# Residue replacements in a minibinder against RpfG

The target was the cyclic di-GMP phosphodiesterase response regulator RpfG from Flavobacteriaceae, possibly a single domain of it.

Target sequence: MNNLSFFLIDDDEIFQFIMKNTIAEISPDIKIKFFSDGEKGMDFLKQNLGAATNLPDIILLDVNMPFMDGWEFLKEYKSLQTQIKKDVNIYLLTSSNNPHDIAMAKEISELSGYLVKPISKEGIKNLITNFPTTKWYNNEF

Starting minibinder sequence: MKEEKLKIDIYKENGEIKVKLIIESRKGKIYDYELTFPEDTSEEDIEEEVEYVFKLYKKFVEEKQ

Computed backbone of the complex, before any changes:
Amino acid sequence: MNNLSFFLIDDDEIFQFIMKNTIAEISPDIKIKFFSDGEKGMDFLKQNLGAATNLPDIILLDVNMPFMDGWEFLKEYKSLQTQIKKDVNIYLLTSSNNPHDIAMAKEISELSGYLVKPISKEGIKNLITNFPTTKWYNNEF
Amino acid sequence: MKEEKLKIDIYKENGEIKVKLIIESRKGKIYDYELTFPEDTSEEDIEEEVEYVFKLYKKFVEEKQ
Repeated sequence: MNNLSFFLIDDDEIFQFIMKNTIAEISPDIKIKFFSDGEKGMDFLKQNLGAATNLPDIILLDVNMPFMDGWEFLKEYKSLQTQIKKDVNIYLLTSSNNPHDIAMAKEISELSGYLVKPISKEGIKNLITNFPTTKWYNNEF
Repeated sequence: MKEEKLKIDIYKENGEIKVKLIIESRKGKIYDYELTFPEDTSEEDIEEEVEYVFKLYKKFVEEKQ
């Protein structure tokens, strides 16, 4: 699966750079679009509901962001989900194994899993290989 | 020729391994970035990821100039 589209919704500029280069090393045909907060990511989704080529296959969603955090994004996404006419896998990004956040993530049906940063090249390959999936995923060592 | 300086601080906190990368540019500007690993992550796996991230982090610093 080689024409996948990623959205990375994360305000960490260094992490965005690392992910950009990691995905380019895996395949130059994979697209990635960056959003520095949940509100910008959500606005883009709402503006592109009728244009599947502009919509993501995989969303990497940070929890801790200013303005609209990852939890608020997921709440609004639930209202939007039936209007998105393609399979989308959403993975919550965390910088640590927070038992509370992990427990909350498991209760959200819109999520396909969570990823503890840093995310390895192998971890990204696994997401690509398993797309689309309904199975819960995490990258714990 | 002056070189970037790298400092790596590794410590355990709350059942996790923290790796802090600190780069001082040739112009004296400090960049830092922190990685978090589960406590039971092997030394080999940590070293591989740190080297990869460090390479990209240096590239990021150069491109921000």

All structures and binding outcomes described here were computed, and none was measured.

## L56→A

L56, in the binder's helix, lay against target I18 and N21. With L56→A, predicted affinity was far lower than that of the parent, here the starting design. The variant could not be placed reliably on the target. Alanine keeps only a methyl group, so the replacement probably removed needed hydrophobic cover from target I18. It was not retained.

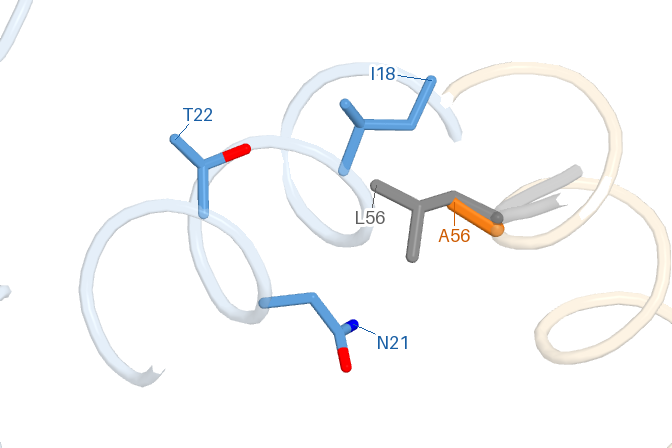
L56→A beside target I18, N21 and T22, with the old side chain in gray, the new one in orange and target residues in blue. Dashes in these pictures mark polar contacts in a single prediction; the text goes by what most predictions agree on, which may be fewer bonds.

## E49→M

E49, earlier in the binder's helix, rested against target P118 and S120. Against the parent, E49→M was predicted to win on binding by a wide margin. Methionine kept both contacts and also reached target F141, while binder Y33 left target I18 to pack against and hydrogen-bond with D12. A flexible nonpolar chain probably suited the proline and phenylalanine rings better than a carboxylate, which is costly to remove from water. This variant became the parent.

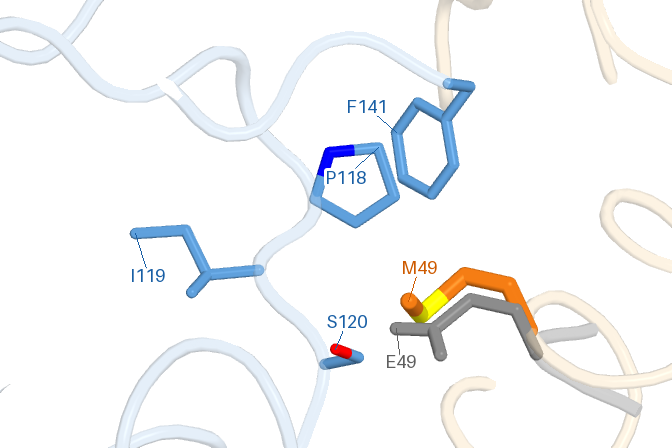
E49→M with target P118, I119, S120 and F141.

## L56→V

Binder L56 still contacted target I18 and N21. Under L56→V, the modelled interface became weaker. Valine touched both residues and added F17, and binder Y52 gained a hydrogen bond to the backbone of target T22. The added contacts did not account for the outcome, but valine is shorter than leucine and less favorable in a helix, and either could have mattered. Leucine was kept.

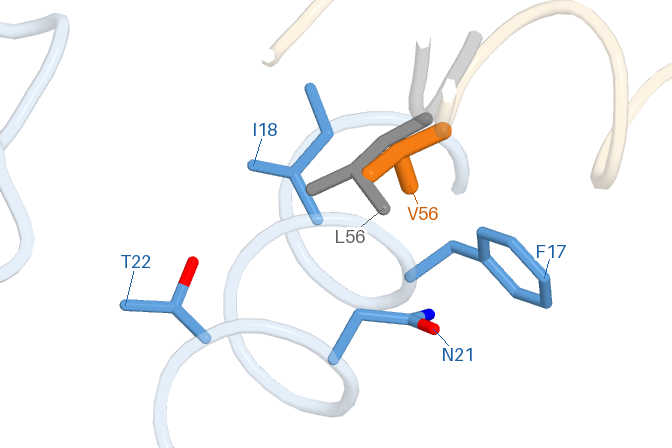
L56→V with target F17, I18, N21 and T22.

## Y33→R and L56→Q

Y33, on the binder's third strand, hydrogen-bonded to target D12 and packed against D12 and I14, while binder L56 met target I18 and N21. The main predicted effect of Y33→R with L56→Q was a greatly weakened interaction. Arginine formed a salt bridge with D12 but left I14, which binder Y31 now touched. Glutamine lay against target F17 and I18 and hydrogen-bonded to N21. The new polar bonds may not have repaid the loss of nonpolar surface, although the two replacements could not be judged separately. Neither was carried forward.

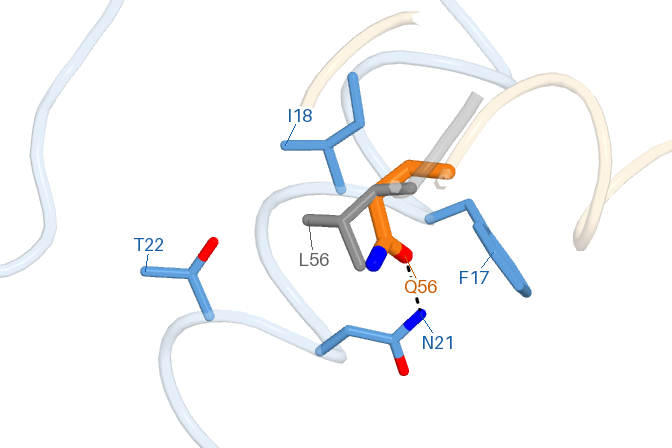
L56→Q with target F17, I18, N21 and T22.

## Y52→I

From the binder's helix, Y52 hydrogen-bonded to target T22 and E25 and also leaned on E25. The Y52→I variant had a much lower computed affinity than the parent. Isoleucine made no lasting contact with the target, presumably because it lacked both the reach of the ring and the hydroxyl that engaged these polar residues. Tyrosine stayed.

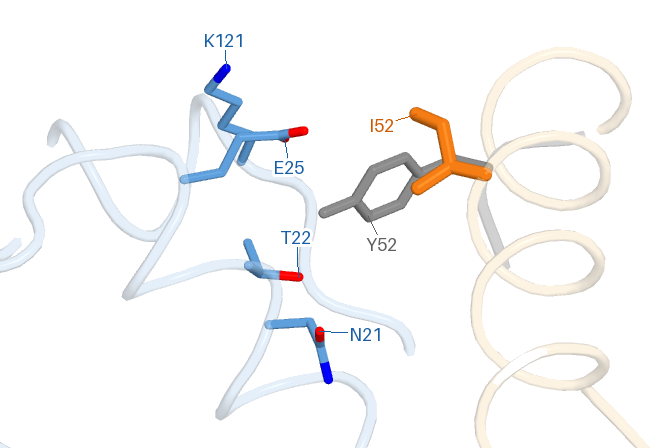
Y52→I with target N21, T22, E25 and K121.

## L6→S, I23→V and T36→S

Binder L6 and I23, on the first and second strands, had no persistent target contact, and T36, on the third, only grazed target S95, S96, K117 and P118. Against the parent, the combination of L6→S, I23→V and T36→S was expected to lose on binding. Contacts hardly changed, with S36 still brushing S95, K117 and P118. Shrinking two hydrophobic side chains might have loosened the binder's own fold, but the interface offered no clear explanation. The parent was retained.

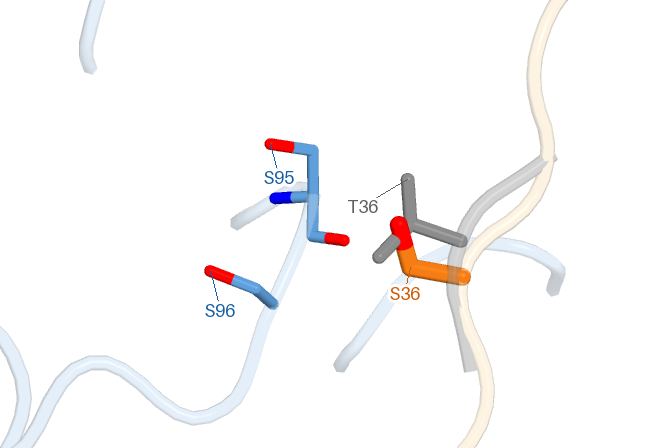
T36→S with target S95 and S96.

## T36→N and M49→A

Binder T36 skimmed the target loops bearing S95, S96, K117 and P118, whereas binder M49 packed against target P118, S120 and F141. Under T36→N and M49→A, the interface was predicted to become far weaker. No dependable bound arrangement emerged. Given the earlier gain from methionine, its truncation was a plausible cause, though asparagine could also have contributed. Both replacements were dropped.

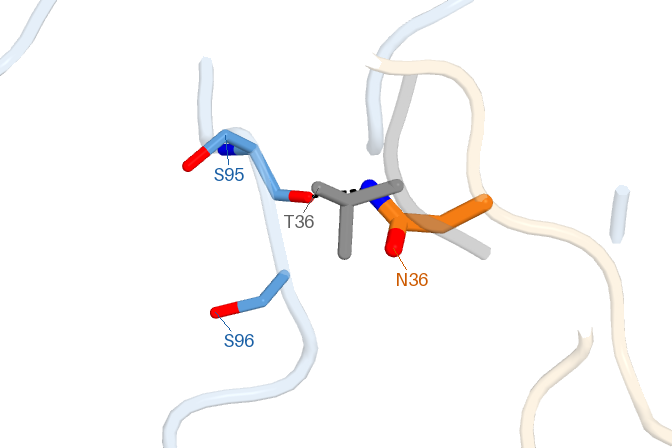
T36→N with target S95 and S96.

## M49→Q and Y52→F

Binder M49 lay on target P118, S120 and F141, and binder Y52 hydrogen-bonded to target T22 and E25. The central result for M49→Q with Y52→F was a sharp weakening of the modelled interaction. Glutamine kept P118 and S120 but lost F141, and phenylalanine touched T22 without making either hydrogen bond. Adding polarity beside the proline and removing it beside the glutamate could each have been unfavorable, and their shares were unresolved. The parent was unchanged.

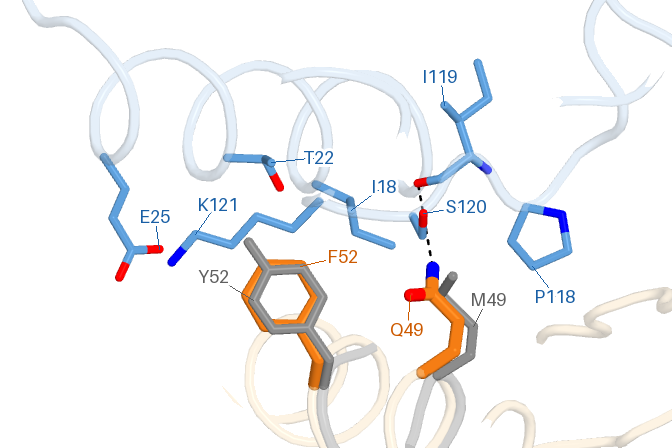
M49→Q and Y52→F with target I18, T22, E25, P118 and S120.

## T36→S, F54→L and Y57→F

Binder T36 lightly touched target S95, S96, K117 and P118. In the binder's helix, F54 had no stable target contact and Y57 packed against target I14. With T36→S, F54→L and Y57→F, predicted affinity was higher than the parent's. F57 stayed on I14, S36 remained peripheral and L54 made no lasting contact. Binder Y33 exchanged target D12 for F15 and I18, and binder E16 gained a hydrogen bond to the backbone of target N97. A more nonpolar cluster around I14 may have helped, but no single replacement could be credited. All three entered the new parent.

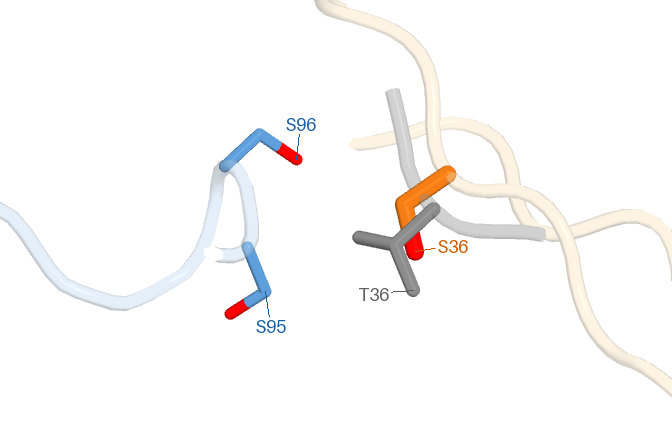
T36→S with target S95 and S96.

## L35→Q

L35, on the binder's third strand, sat against target P118. Compared with the parent, L35→Q was predicted to lose heavily on binding. The variant had no well-defined position on the target. Glutamine is close to leucine in size, which suggested that its polar amide was poorly suited to covering the proline ring. Leucine was retained.

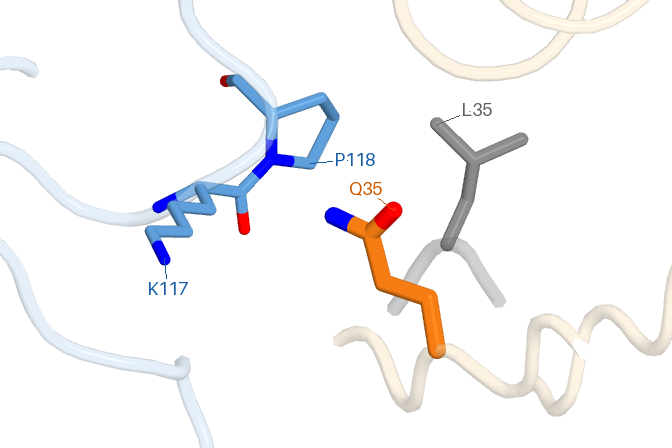
L35→Q, overlaid on the parent's pose, with target K117 and P118.

## L35→F and F60→V

Binder L35 contacted target P118, and F60, late in the binder's helix, spanned target E13, I14 and F17. Under L35→F and F60→V, the computed interface became much weaker. The complex was too uncertain for contacts to be assigned. Phenylalanine may have crowded P118, valine may have been too small to cover the target helix, or both. Neither was kept.

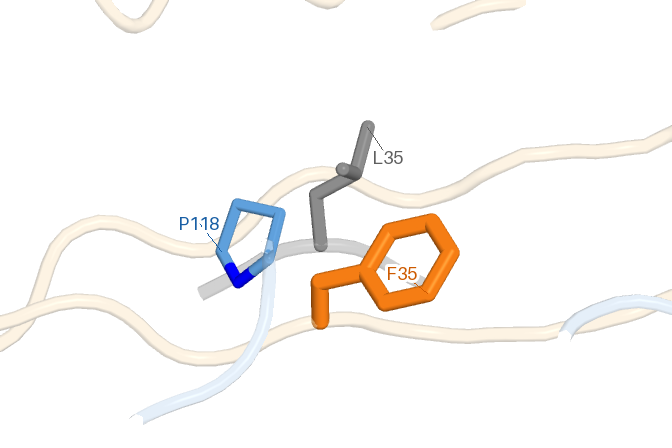
L35→F, overlaid on the parent's pose, with target P118.

## L35→I, T41→M and F60→V

Binder L35 met target P118, binder F60 met target E13, I14 and F17, and T41, in a binder loop, just reached target F141. The key prediction for L35→I, T41→M and F60→V was that together they severely weakened the interaction. Again no reliable complex was obtained. The shared F60→V pointed to loss of the aromatic ring, but both variants also altered the sensitive L35, so the cause remained open. The parent stood.

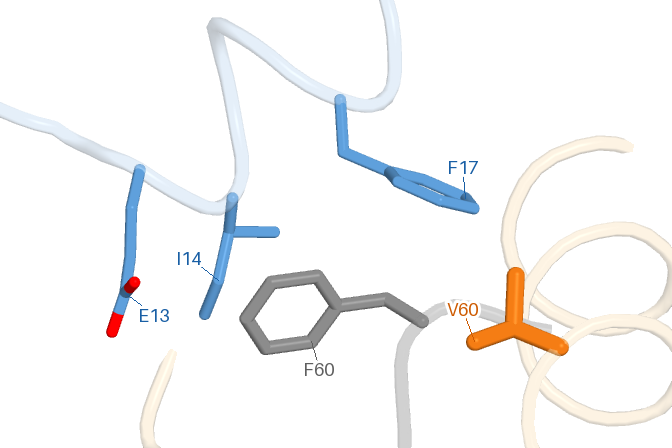
F60→V, overlaid on the parent's pose, with target E13, I14 and F17.

## E16→K, D32→E and S36→T

E16, on the binder's second strand, touched target S96 and N97 and hydrogen-bonded to the backbone and side chain of N97. On the third strand, D32 grazed target I14, and S36 grazed target S96, K117 and P118. With E16→K, D32→E and S36→T, expected affinity was similar to the parent's. Lysine only brushed N97, and E32 and T36 stayed marginal. The bonds to N97 therefore seemed dispensable, unless the other replacements offset their loss. The variant was not adopted.

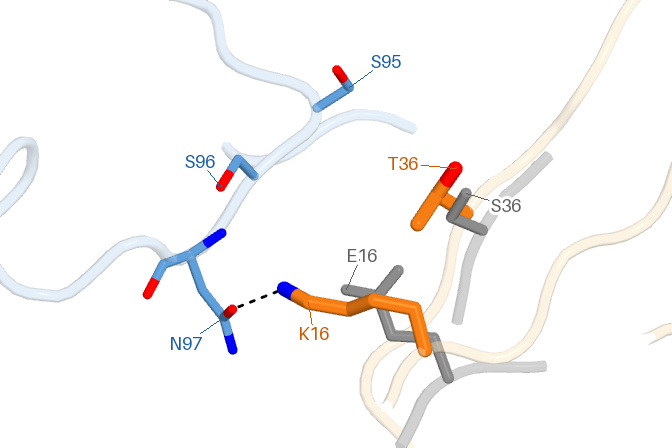
S36→T and E16→K with target S95, S96 and N97.

## K55→R

K55, in the binder's helix, made only glancing contact with target E25. Against the parent, K55→R was predicted to roughly tie on binding. Arginine formed no persistent target contact, and binder F37 lost its contact with target F141. Exchanging one positive side chain for another probably mattered little at so loosely engaged a position. Lysine remained.

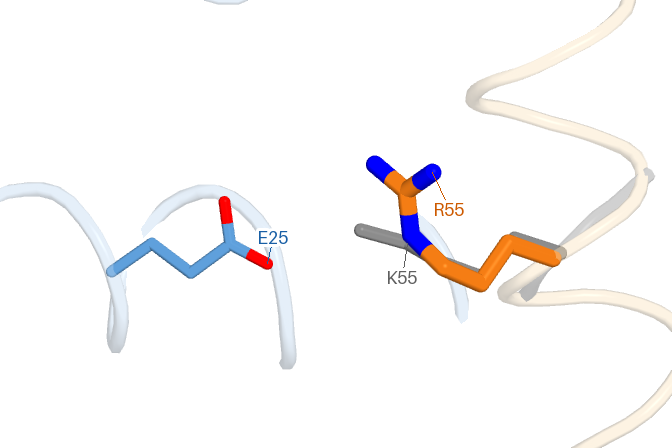
K55→R with target E25.

## T41→K and K59→E

Binder T41 brushed target F141, while K59, in the binder's helix, lay along target F17 and hydrogen-bonded to N21. Under T41→K and K59→E, the modelled interface became neither clearly stronger nor weaker. K41 still skimmed F141, and E59 kept the F17 contact but lost the hydrogen bond. Tolerance of the reversed charge suggested that position 59 contributed mainly through its methylene groups, which both residues have. Neither replacement was carried forward.

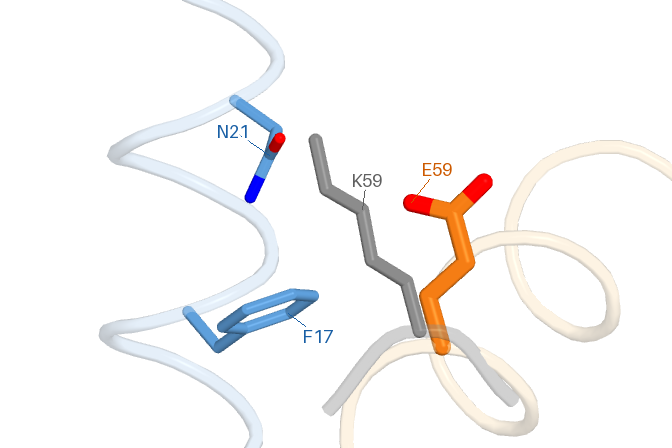
K59→E with target F17 and N21.

## F37→L and L56→M

F37, on the binder's third strand, rested on target P118 and F141, and binder L56 on target I18 and N21. The essential finding for F37→L with L56→M was a large predicted weakening of the interaction. No trustworthy binding geometry resulted. Both new residues were hydrophobic, so side-chain shape probably mattered at one or both sites. The parent was kept.

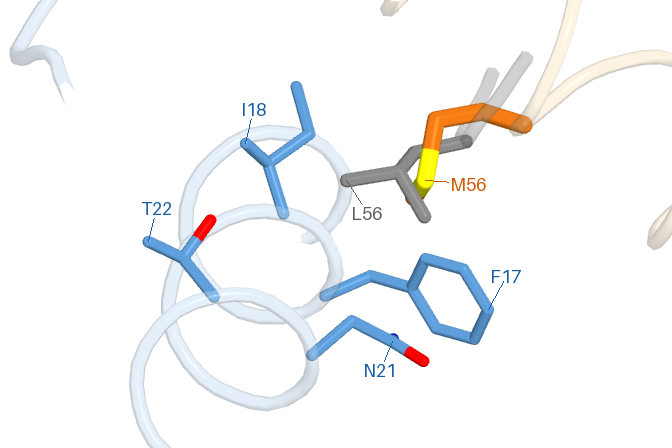
L56→M, overlaid on the parent's pose, with target F17, I18, N21 and T22.

## D32→E and V53→T

D32, on the binder's third strand, lay at the fringe of target I14, and V53, in its helix, scarcely reached target I18. With D32→E and V53→T, predicted affinity was higher than the parent's. Both new side chains remained marginal, but binder K55 gained a salt bridge with target E25 and binder E16 ceased to pack against target S96. A small shift favoring that salt bridge may have been responsible. D32→E had appeared earlier in a tied variant, but neither replacement was tested alone. Both were retained.

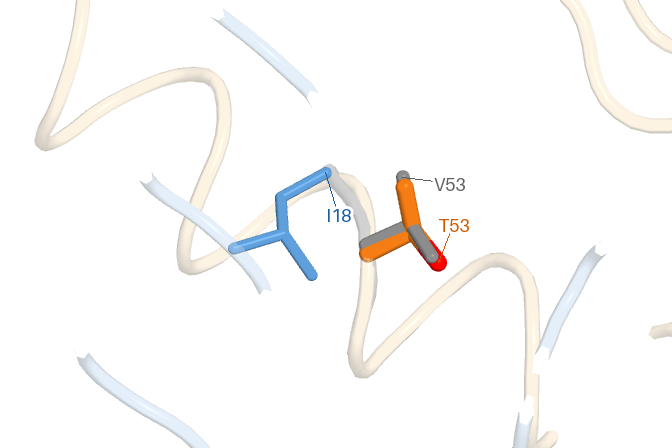
V53→T with target I18.

## Final design and preferences of the target

The best design combined D32→E, T36→S, E49→M, V53→T, F54→L and Y57→F. Its interface was modelled with confidence, and its predicted binding was far better than that of the starting design.

Final sequence: MKEEKLKIDIYKENGEIKVKLIIESRKGKIYEYELSFPEDTSEEDIEEMVEYTLKLFKKFVEEKQ

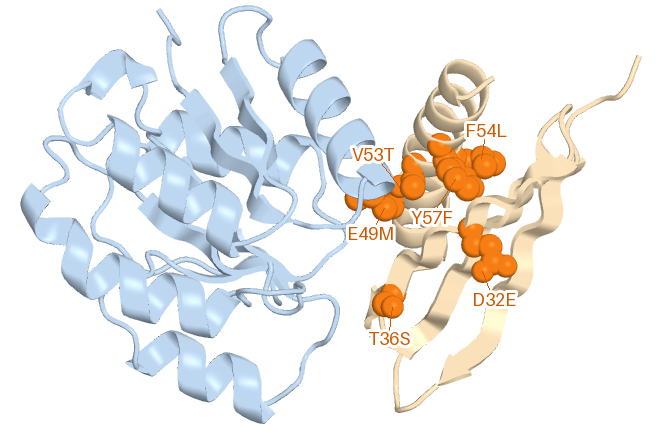
The whole final complex, with the target in pale blue, the binder in pale orange and side chains that differ from the start as orange spheres.

The predictions favored nonpolar cover for two target patches. Around target P118, they favored binder L35, F37 and M49, with single replacements supporting methionine over glutamate at 49 and leucine over glutamine at 35. On the target helix bearing I14, F15, F17 and I18, they favored leucine at binder position 56, surrounded by aromatic rings at 33, 57 and 60. The evidence for these rings, and for F37, came only from combined replacements.

Among polar contacts, the best supported was binder Y52, whose hydroxyl reached target T22 and E25. Binder K55 and K64 formed salt bridges with target E25 and E13, respectively, although their individual value was not established. Charge reversals at binder positions 16 and 59 were tolerated in the combinations tried.

The predictions disfavored shortening binder L56, replacing Y52 with isoleucine, and placing glutamine or glutamate against target P118. Even variants with conservative hydrophobic exchanges at binder positions 35, 37 and 56 fared poorly, suggesting that this surface called for side chains of matching shape as well as nonpolar character.